# Reading a nanobody interface on glutaredoxin, side chain by side chain

The target was a glutaredoxin from Pseudomonadota, one of a family of small proteins that carry out thiol-disulfide exchange. The site lay where a serine-rich loop runs into a helix bearing proline, tyrosine, methionines and basic residues, with another loop alongside.

Target sequence: MPNVVIYATSSCPYCMMAKRLFDGKGVAYQIIDVGNDSQKWADMEAKSGRNTVPQVYIGDQHIGGFDDLSAADKRGEIDPLLQA

Starting nanobody sequence: QVQLQESGGGLVQAGGSLRLSCTTSGFTSSIIAESWFRQAPGEEREFVGAISRSDDSTDYADSVKGRFTISRDNAKNTFYLQMNSLKTEDTAVYYCAAMEEGDGGYGGGDDFDYWGQGTQVTVSS

Here is the predicted structure of the unmutated complex.
Amino acid sequence: MPNVVIYATSSCPYCMMAKRLFDGKGVAYQIIDVGNDSQKWADMEAKSGRNTVPQVYIGDQHIGGFDDLSAADKRGEIDPLLQA
Amino acid sequence: QVQLQESGGGLVQAGGSLRLSCTTSGFTSSIIAESWFRQAPGEEREFVGAISRSDDSTDYADSVKGRFTISRDNAKNTFYLQMNSLKTEDTAVYYCAAMEEGDGGYGGGDDFDYWGQGTQVTVSS
């Protein structure tokens, strides 16, 4: 069962939407709060190549931000990853 | 034209309660979230909480969780911040804000597109 990780801040509406997508699927996820920790923000940038939140991982696969997650879900790509 | 205006600020004793209102006009379907921020003198503006327009889910800063609640009344074009168990460190100018749909990325509090003028909340001991 892959680990779902969301890099997020508490002020981020797209982060709220990403959480709701996984809640709707009944899937547990881990939040890494990068909003008040410049080192965690920098670590997210280094790992993902992105300077925005959310950044979503399923296992080792970087899904991307909310637009990426939403588009992949609409293509039916997310559910198979969650059940691998 | 999108406009937001706060009301309900004032002086309140620690342990007390206060409700702020944000009256909105000109919102379109592209608005995805409404939020409250605050700024104390000499500090950066701080996120307080947000409510999603899609499903009314809410999220809050850790410093206010369990004490503050956001709600929305679409019939009145108003959303609210209910503040309970107030502390002196809650003293700040409170702003309401709204965010338009964008590219799915968020870089920080300044990414909100529309802002009110602010209302002062002062919590005395």

All structures and effects on binding described here were computed predictions, with nothing measured. Residues are numbered sequentially along each chain, without an antibody numbering scheme. Each mutant was made from, and compared with, the best binder so far, called the parent sequence.

In the starting model, the binder's Ala33, Met99, Tyr106 and Phe112 gathered around target Pro13, while its Ile32 lay against target Tyr14 and Met17. Further along the helix, binder Asp55 and Asp59 formed salt bridges with target Arg20 and Lys19, respectively.

## The charged edge and the CDR3 loop

The Asp55 to Asn mutant was predicted to bind far less strongly. Asparagine is nearly the same shape as aspartate but lacks the charge that had paired this CDR2 residue with target Arg20. The mutant could not be placed on the target with confidence, suggesting that the starting interface leaned on that salt bridge.

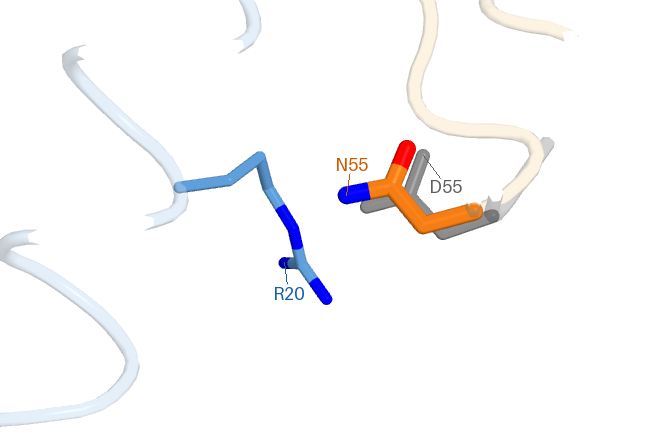
Asp55 to Asn near target Arg20, overlaid on the parent's pose, with the old side chain gray, the new one orange and target residues blue. These views use one predicted model apiece and draw its polar contacts as dashes; the discussion ignores those that don't recur across predictions.

Introducing Thr58 to Pro together with Phe112 to Thr brought a steep decline in predicted binding. Binder Thr58 had only grazed target Met16, whereas Phe112 had rested against target Pro13, and no reliable complex emerged once both were changed. Proline may have distorted the CDR2 backbone, or threonine may have been too small to cover the target's proline ring. The pair did not separate these possibilities.

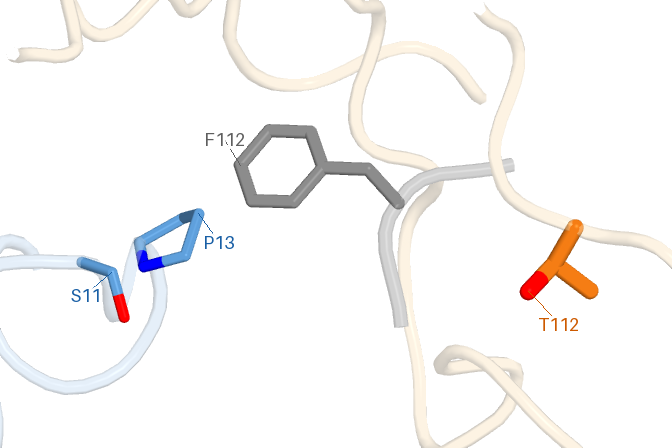
Phe112 to Thr, overlaid on the parent's pose, beside target Ser11 and Pro13.

With Gly105 to Glu, modelled affinity seemed about the same as that of the parent sequence. The glycine had skimmed target Tyr14, Thr52 and Val53. Glutamate made a salt bridge to target Arg50 and a hydrogen bond to Thr52, and binder Gly104 gained a backbone hydrogen bond with target Phe66. The added contacts did not explain the flat result, and the mutation was left behind.

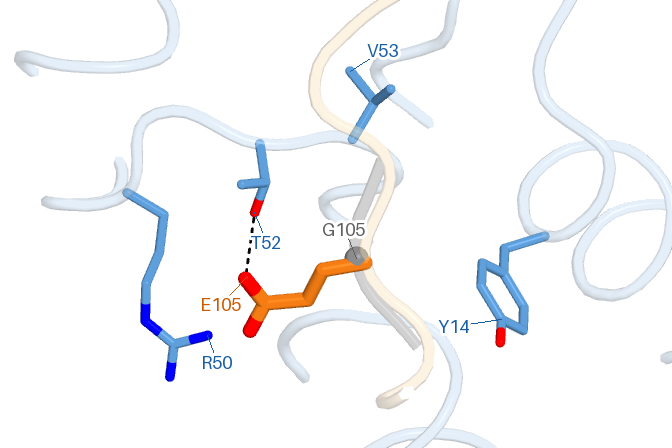
Gly105 to Glu with target Tyr14, Arg50, Thr52 and Val53.

The Tyr106 to Leu mutation compromised predicted affinity. This CDR3 tyrosine had nestled against target Ser11, Cys12, Pro13 and Val53, hydrogen bonding to the serine's side chain and backbone and pairing its own backbone with the valine's. The mutant had no trustworthy placement. Leucine offers neither a flat ring nor a hydroxyl, and this partly polar patch may call for both.

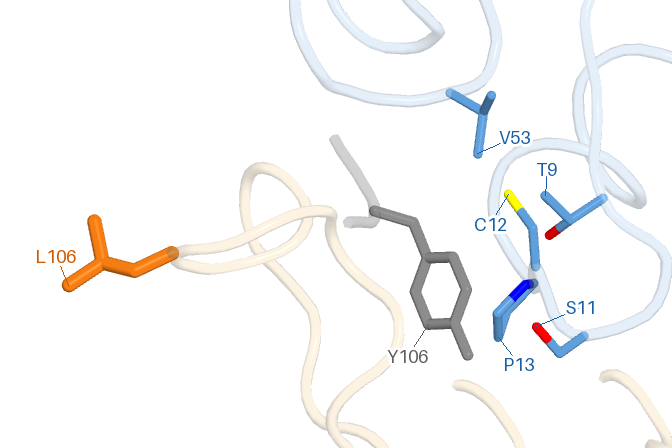
Tyr106 to Leu, overlaid on the parent's pose, among target Thr9, Ser11, Cys12, Pro13 and Val53.

## Along the face of the helix

Once Ser52 to Leu was introduced, the binder was predicted to hold the target far more tightly, and this mutant became the parent sequence. The small, polar serine in CDR2 had scarcely reached target Met16. Leucine settled against target Pro13, Met16 and Met17. These form a nonpolar patch on the helix, so the gain plausibly came from burying greasy surface that serine had left poorly covered.

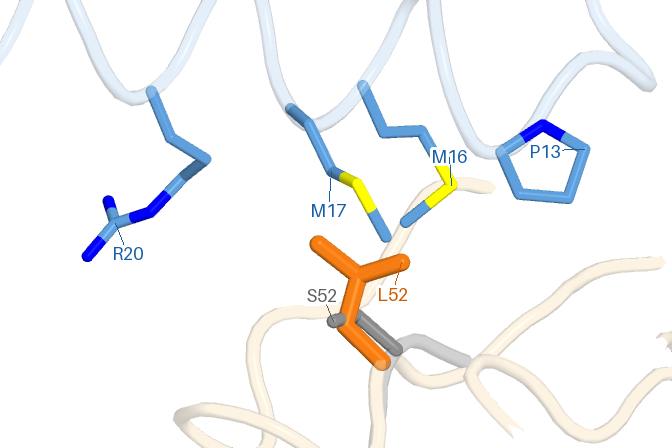
Ser52 to Leu with target Pro13, Met16, Met17 and Arg20.

When Asp55 to Gln and Gly107 to Ser went in together, the parent sequence was outperformed in the predictions, and both were carried forward. Gln55 lay against target Arg20 in place of the salt bridge. Ser107 brushed target Trp41, as glycine had, and also Asn51. Neither mutation could be credited alone, but a charge at binder position 55 was evidently dispensable here. Glutamine's longer reach may have suited the arginine better than asparagine's, or binder Leu52 may have made the salt bridge less important.

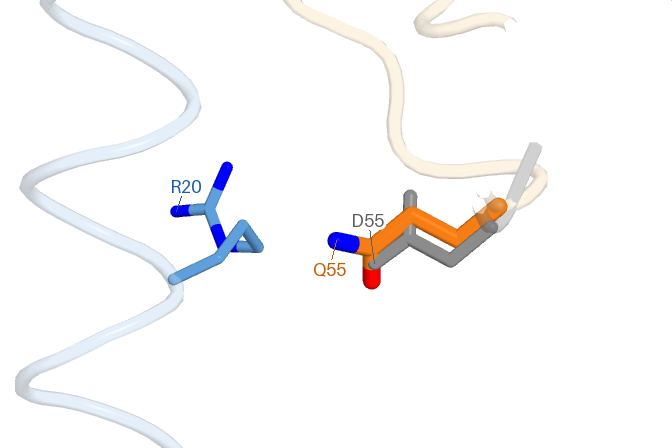
Asp55 to Gln beside target Arg20.

The Met99 to Val mutant probably bound less strongly, by the computed comparison. Methionine in CDR3 had spanned target Pro13 and Tyr14, but the shorter, branched valine reached only the proline. Binder Tyr106 also gained contact with target Tyr14 while losing its packing and hydrogen bonds at Ser11. The long methionine thus appeared to help position the tyrosine as well as cover the target.

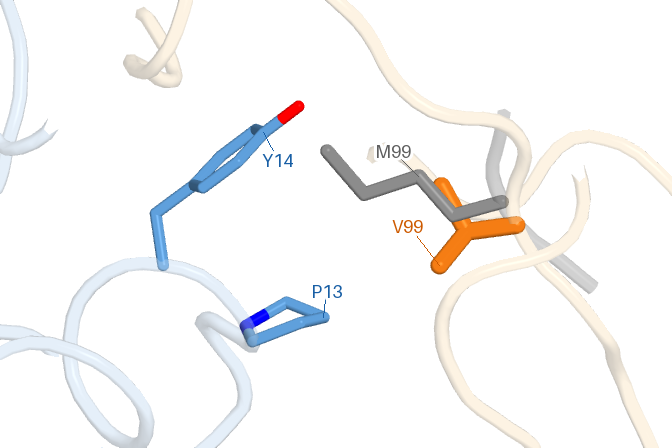
Met99 to Val with target Pro13 and Tyr14.

Introducing Leu52 to Trp produced a large drop in expected binding. Leucine's fit against target Pro13, Met16 and Met17 gave way to a model with no dependable binding position. Tryptophan is also hydrophobic, so the likely trouble was size, with a broad, rigid ring system occupying a space that suited leucine.

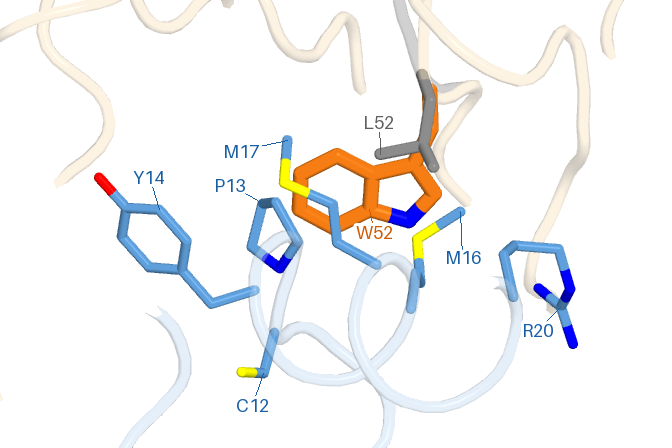
Leu52 to Trp, overlaid on the parent's pose, with target Cys12, Pro13, Tyr14, Met16, Met17 and Arg20.

## CDR3 and the target's loops

For Gly109 to Val, predicted affinity came out higher, and the mutation joined the parent sequence. Glycine had made no consistent contact with the target, and valine only lightly touched target Ser11. Binder Tyr106 lost its hydrogen bond to that serine's backbone but kept the bond to its side chain. These contacts did not account for the gain, although replacing a flexible glycine may have steadied CDR3.

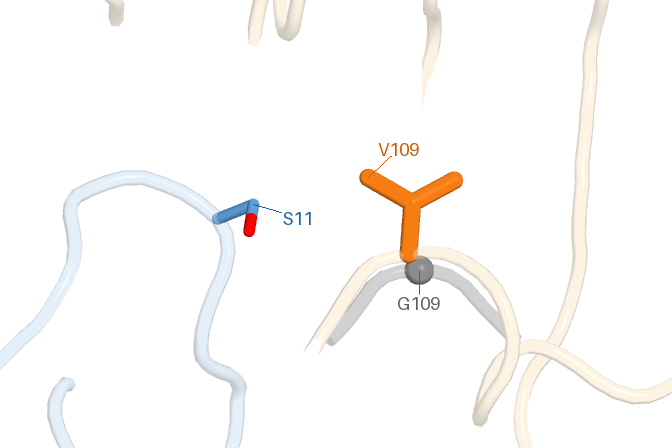
Gly109 to Val beside target Ser11.

The Tyr106 to Leu mutation, made this time in the updated parent sequence, severely weakened modelled affinity. Leucine kept the backbone hydrogen bond with target Val53 and leaned on Cys12 and Tyr14. Gone were the hydrogen bond to target Ser11 and the packing against Ser11, Pro13 and Val53. The backbone pairing apparently could not make up for the tyrosine side chain.

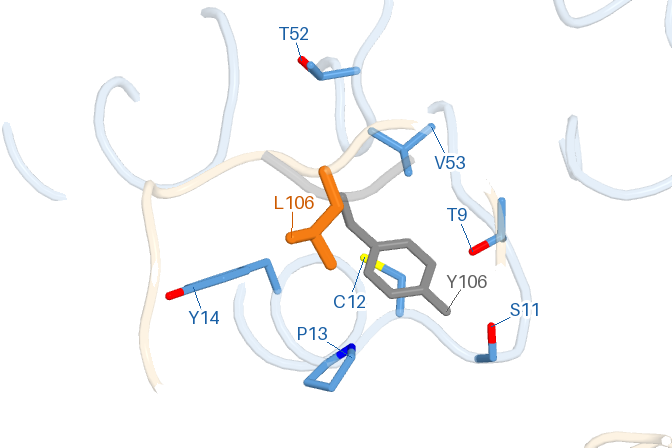
Tyr106 to Leu with target Thr9, Ser11, Cys12, Pro13, Tyr14, Thr52 and Val53.

Once Ile32 to Ala and Gly104 to Asp were in place, the binder was expected to grip more loosely. In CDR1, alanine only skimmed target Tyr14 and Met17, which isoleucine had covered. Binder Gly104 had lightly touched target Tyr14, Val53, Pro54, Phe66 and Asp67, while aspartate grazed just the tyrosine. Lost hydrophobic packing was a reasonable suspect, but this mutant alone could not assign the blame.

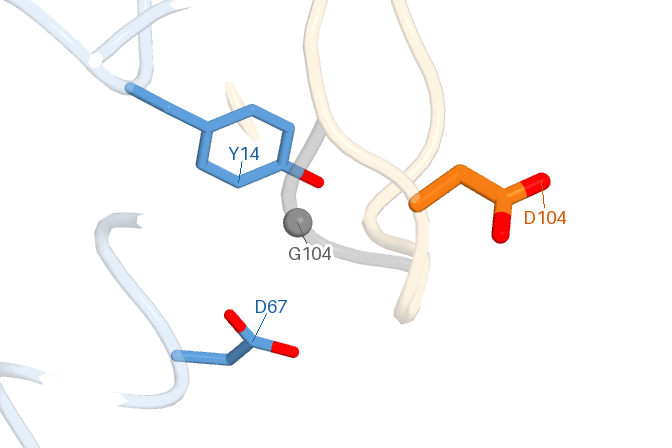
Gly104 to Asp with target Tyr14 and Asp67.

When Gly105 to Tyr was paired with Tyr106 to His, the parent sequence remained by far the better predicted binder. The new Tyr105 lay against target Gly65 and His106 against target Thr52. Neither reproduced the old tyrosine's hold on target Ser11, Cys12, Pro13 and Val53, so a tyrosine one step along the loop seemed to be no substitute.

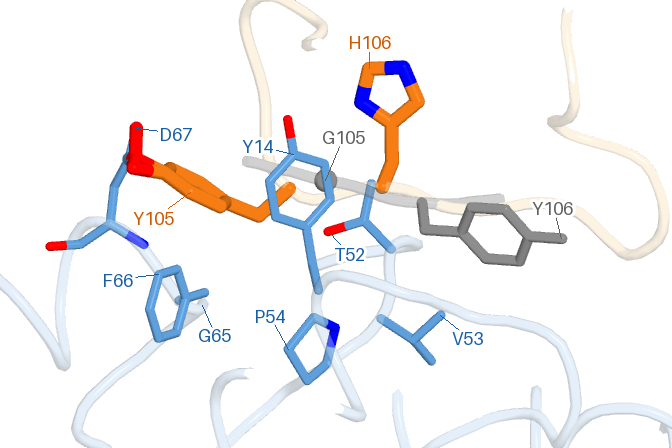
Gly105 to Tyr and Tyr106 to His with target Tyr14, Thr52, Val53, Pro54, Gly65, Phe66 and Asp67.

## Around target Pro13

The mutant combining Leu52 to Phe with Tyr106 to Ile was computed to bind much less strongly. Both original residues had pressed on target Pro13, and without them no convincing arrangement was found. Phenylalanine may have crowded the helix, while isoleucine lacked tyrosine's ring and hydroxyl. Both readings agreed with earlier mutants, though neither mutation was tested alone.

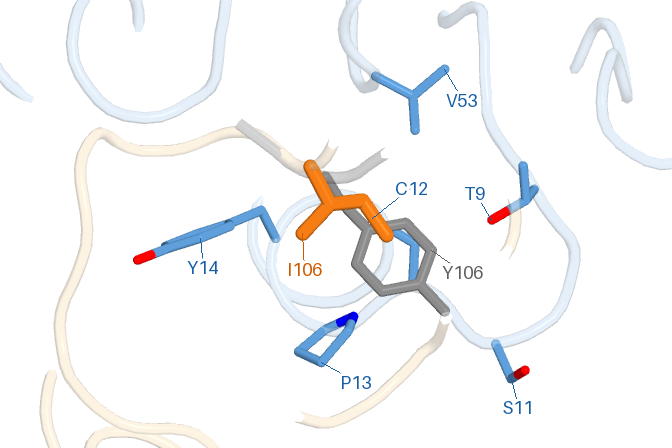
Tyr106 to Ile with target Thr9, Ser11, Cys12, Pro13, Tyr14 and Val53.

Introducing Met99 to Ala gave a sharp fall in predicted binding. Alanine lost target Tyr14 and hardly reached Pro13. Binder Tyr106 also let go of target Ser11 and Pro13, and new contacts from binder Ile32 to that proline and Phe112 to that serine did not compensate. As with valine, shortening this side chain appeared to unsettle the tyrosine too.

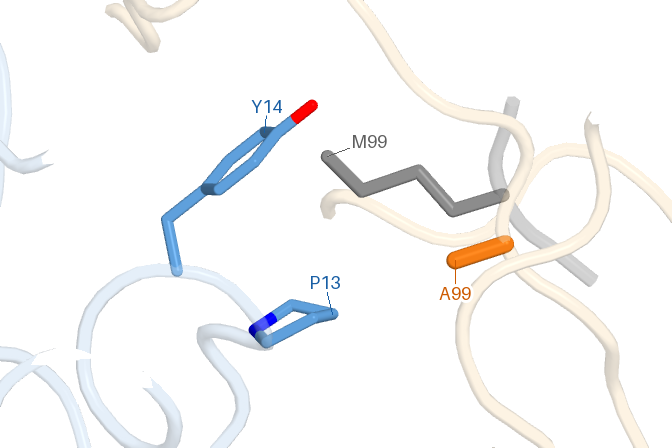
Met99 to Ala with target Pro13 and Tyr14.

With Leu52 to Trp and Met99 to Arg together, computed affinity was far lower than that of the parent sequence. The original pair had covered target Pro13, Tyr14, Met16 and Met17, and the mutant's position was too uncertain to read. Tryptophan had already fared badly alone, so any added cost of bringing arginine's charge to this nonpolar surface remained unknown.

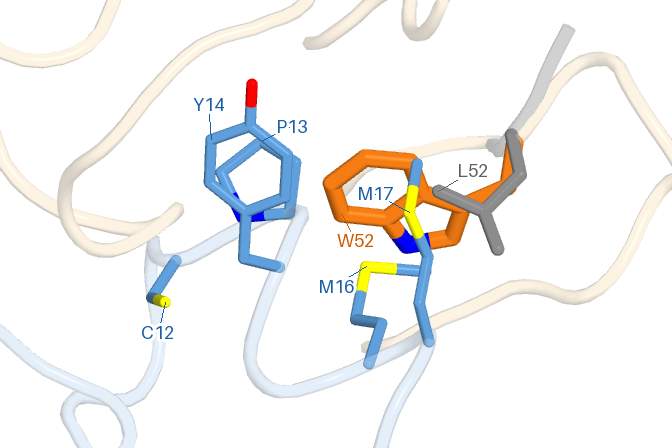
Leu52 to Trp, overlaid on the parent's pose, with target Cys12, Pro13, Tyr14, Met16 and Met17.

The Phe112 to Pro mutation cut deeply into predicted affinity. Phenylalanine had rested on target Pro13, whereas its replacement made no lasting contact. Binder Ile32 traded target Met17 for Pro13, binder Met99 lost target Tyr14, and binder Tyr106 lost its hydrogen bond to target Ser11. Both the missing ring and proline's constrained backbone could have contributed to this spreading disturbance.

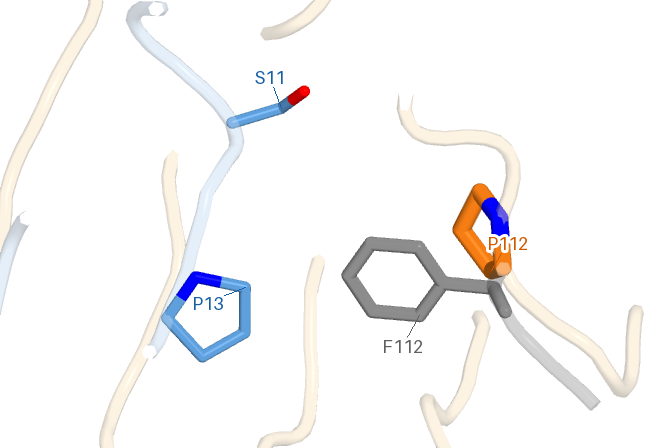
Phe112 to Pro beside target Ser11 and Pro13.

## The middle and base of CDR3

Once Gly104 to Asp was made on its own, the binder was predicted to bind about as before, and the parent sequence was kept. Glycine's faint contacts were replaced by an equally faint one with target Thr52. This pointed to Ile32 to Ala as the likelier cause of the earlier double mutant's decline, although the two mutations might have acted jointly.

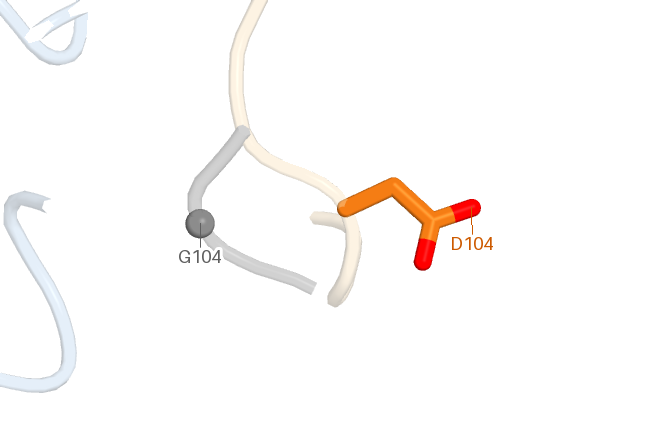
Gly104 to Asp, with the parent binder overlaid on the mutant's pose and no target residue near enough to draw.

When Gly105 to Gln went ahead, the parent sequence was roughly matched in modelled binding, so glycine stayed. Glutamine lay against target Thr52, and binder Gly104 gained a backbone hydrogen bond to target Tyr14. As with glutamate here, extra contacts brought no clear benefit, perhaps because polar groups must give up bonds to water to make them.

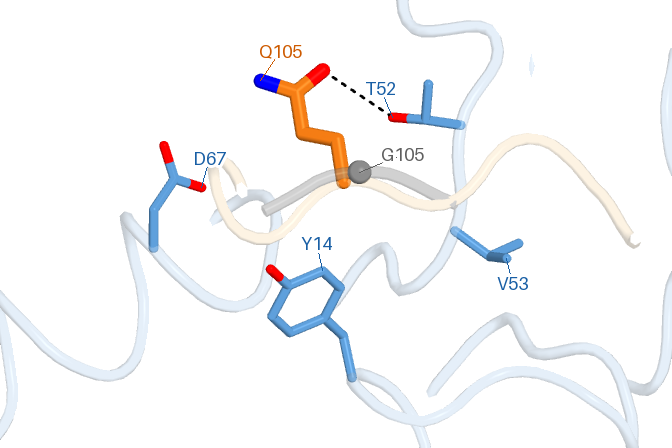
Gly105 to Gln with target Tyr14, Thr52, Val53 and Asp67.

The Phe112 to Val mutant was predicted to bind far more weakly. The packing against target Pro13 disappeared, and valine found no stable contact in its place. Since valine is hydrophobic and lacks proline's backbone constraint, the result suggested that this position needed the reach and breadth of the aromatic ring.

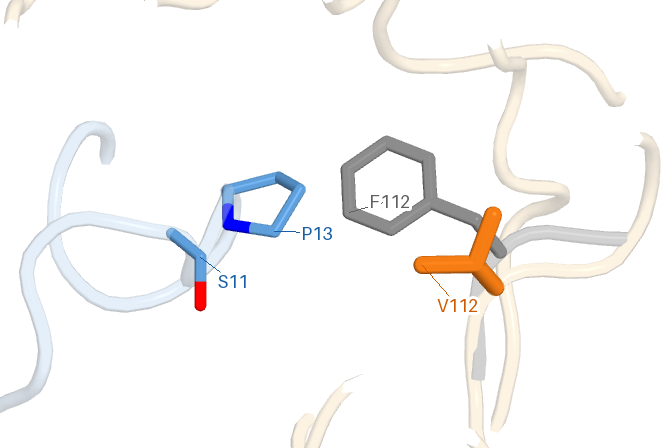
Phe112 to Val beside target Ser11 and Pro13.

## The whole interface

The best design carried Ser52 to Leu, Asp55 to Gln, Gly107 to Ser and Gly109 to Val. It was predicted to bind far better than the starting nanobody, with a confidently modelled interface.

Final sequence: QVQLQESGGGLVQAGGSLRLSCTTSGFTSSIIAESWFRQAPGEEREFVGAILRSQDSTDYADSVKGRFTISRDNAKNTFYLQMNSLKTEDTAVYYCAAMEEGDGGYSGVDDFDYWGQGTQVTVSS

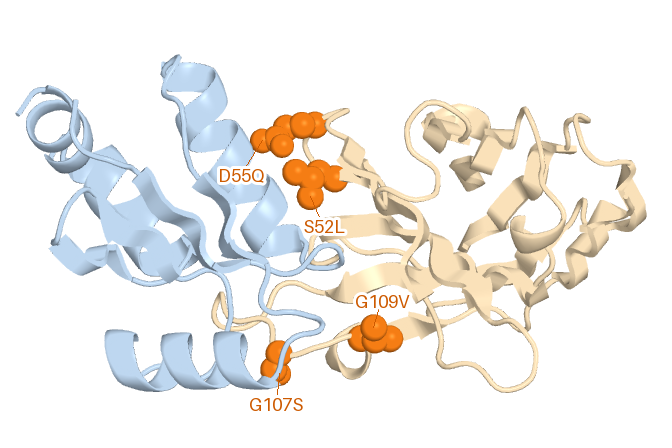
The final complex, with the target pale blue, the binder pale orange and side chains that differ from the start shown as orange spheres.

The predictions favored a binder that enclosed target Pro13 and its neighbors with well-sized, largely nonpolar side chains. On the binder, that meant leucine at 52 against the helix's methionines, a long, flexible methionine at 99, phenylalanine at 112 and probably isoleucine at 32. They also favored tyrosine at 106, whose ring packed at the start of the helix while it hydrogen bonded to target Ser11.

At the edges, the predictions favored valine at binder position 109 and glutamine at 55 together with serine at 107, while the polar side chains tried singly at 104 and 105 made little difference. They argued against asparagine at 55 in the starting design, a bulky aromatic at 52, shorter side chains at 99 or 112, and every replacement tried for the binder's Tyr106.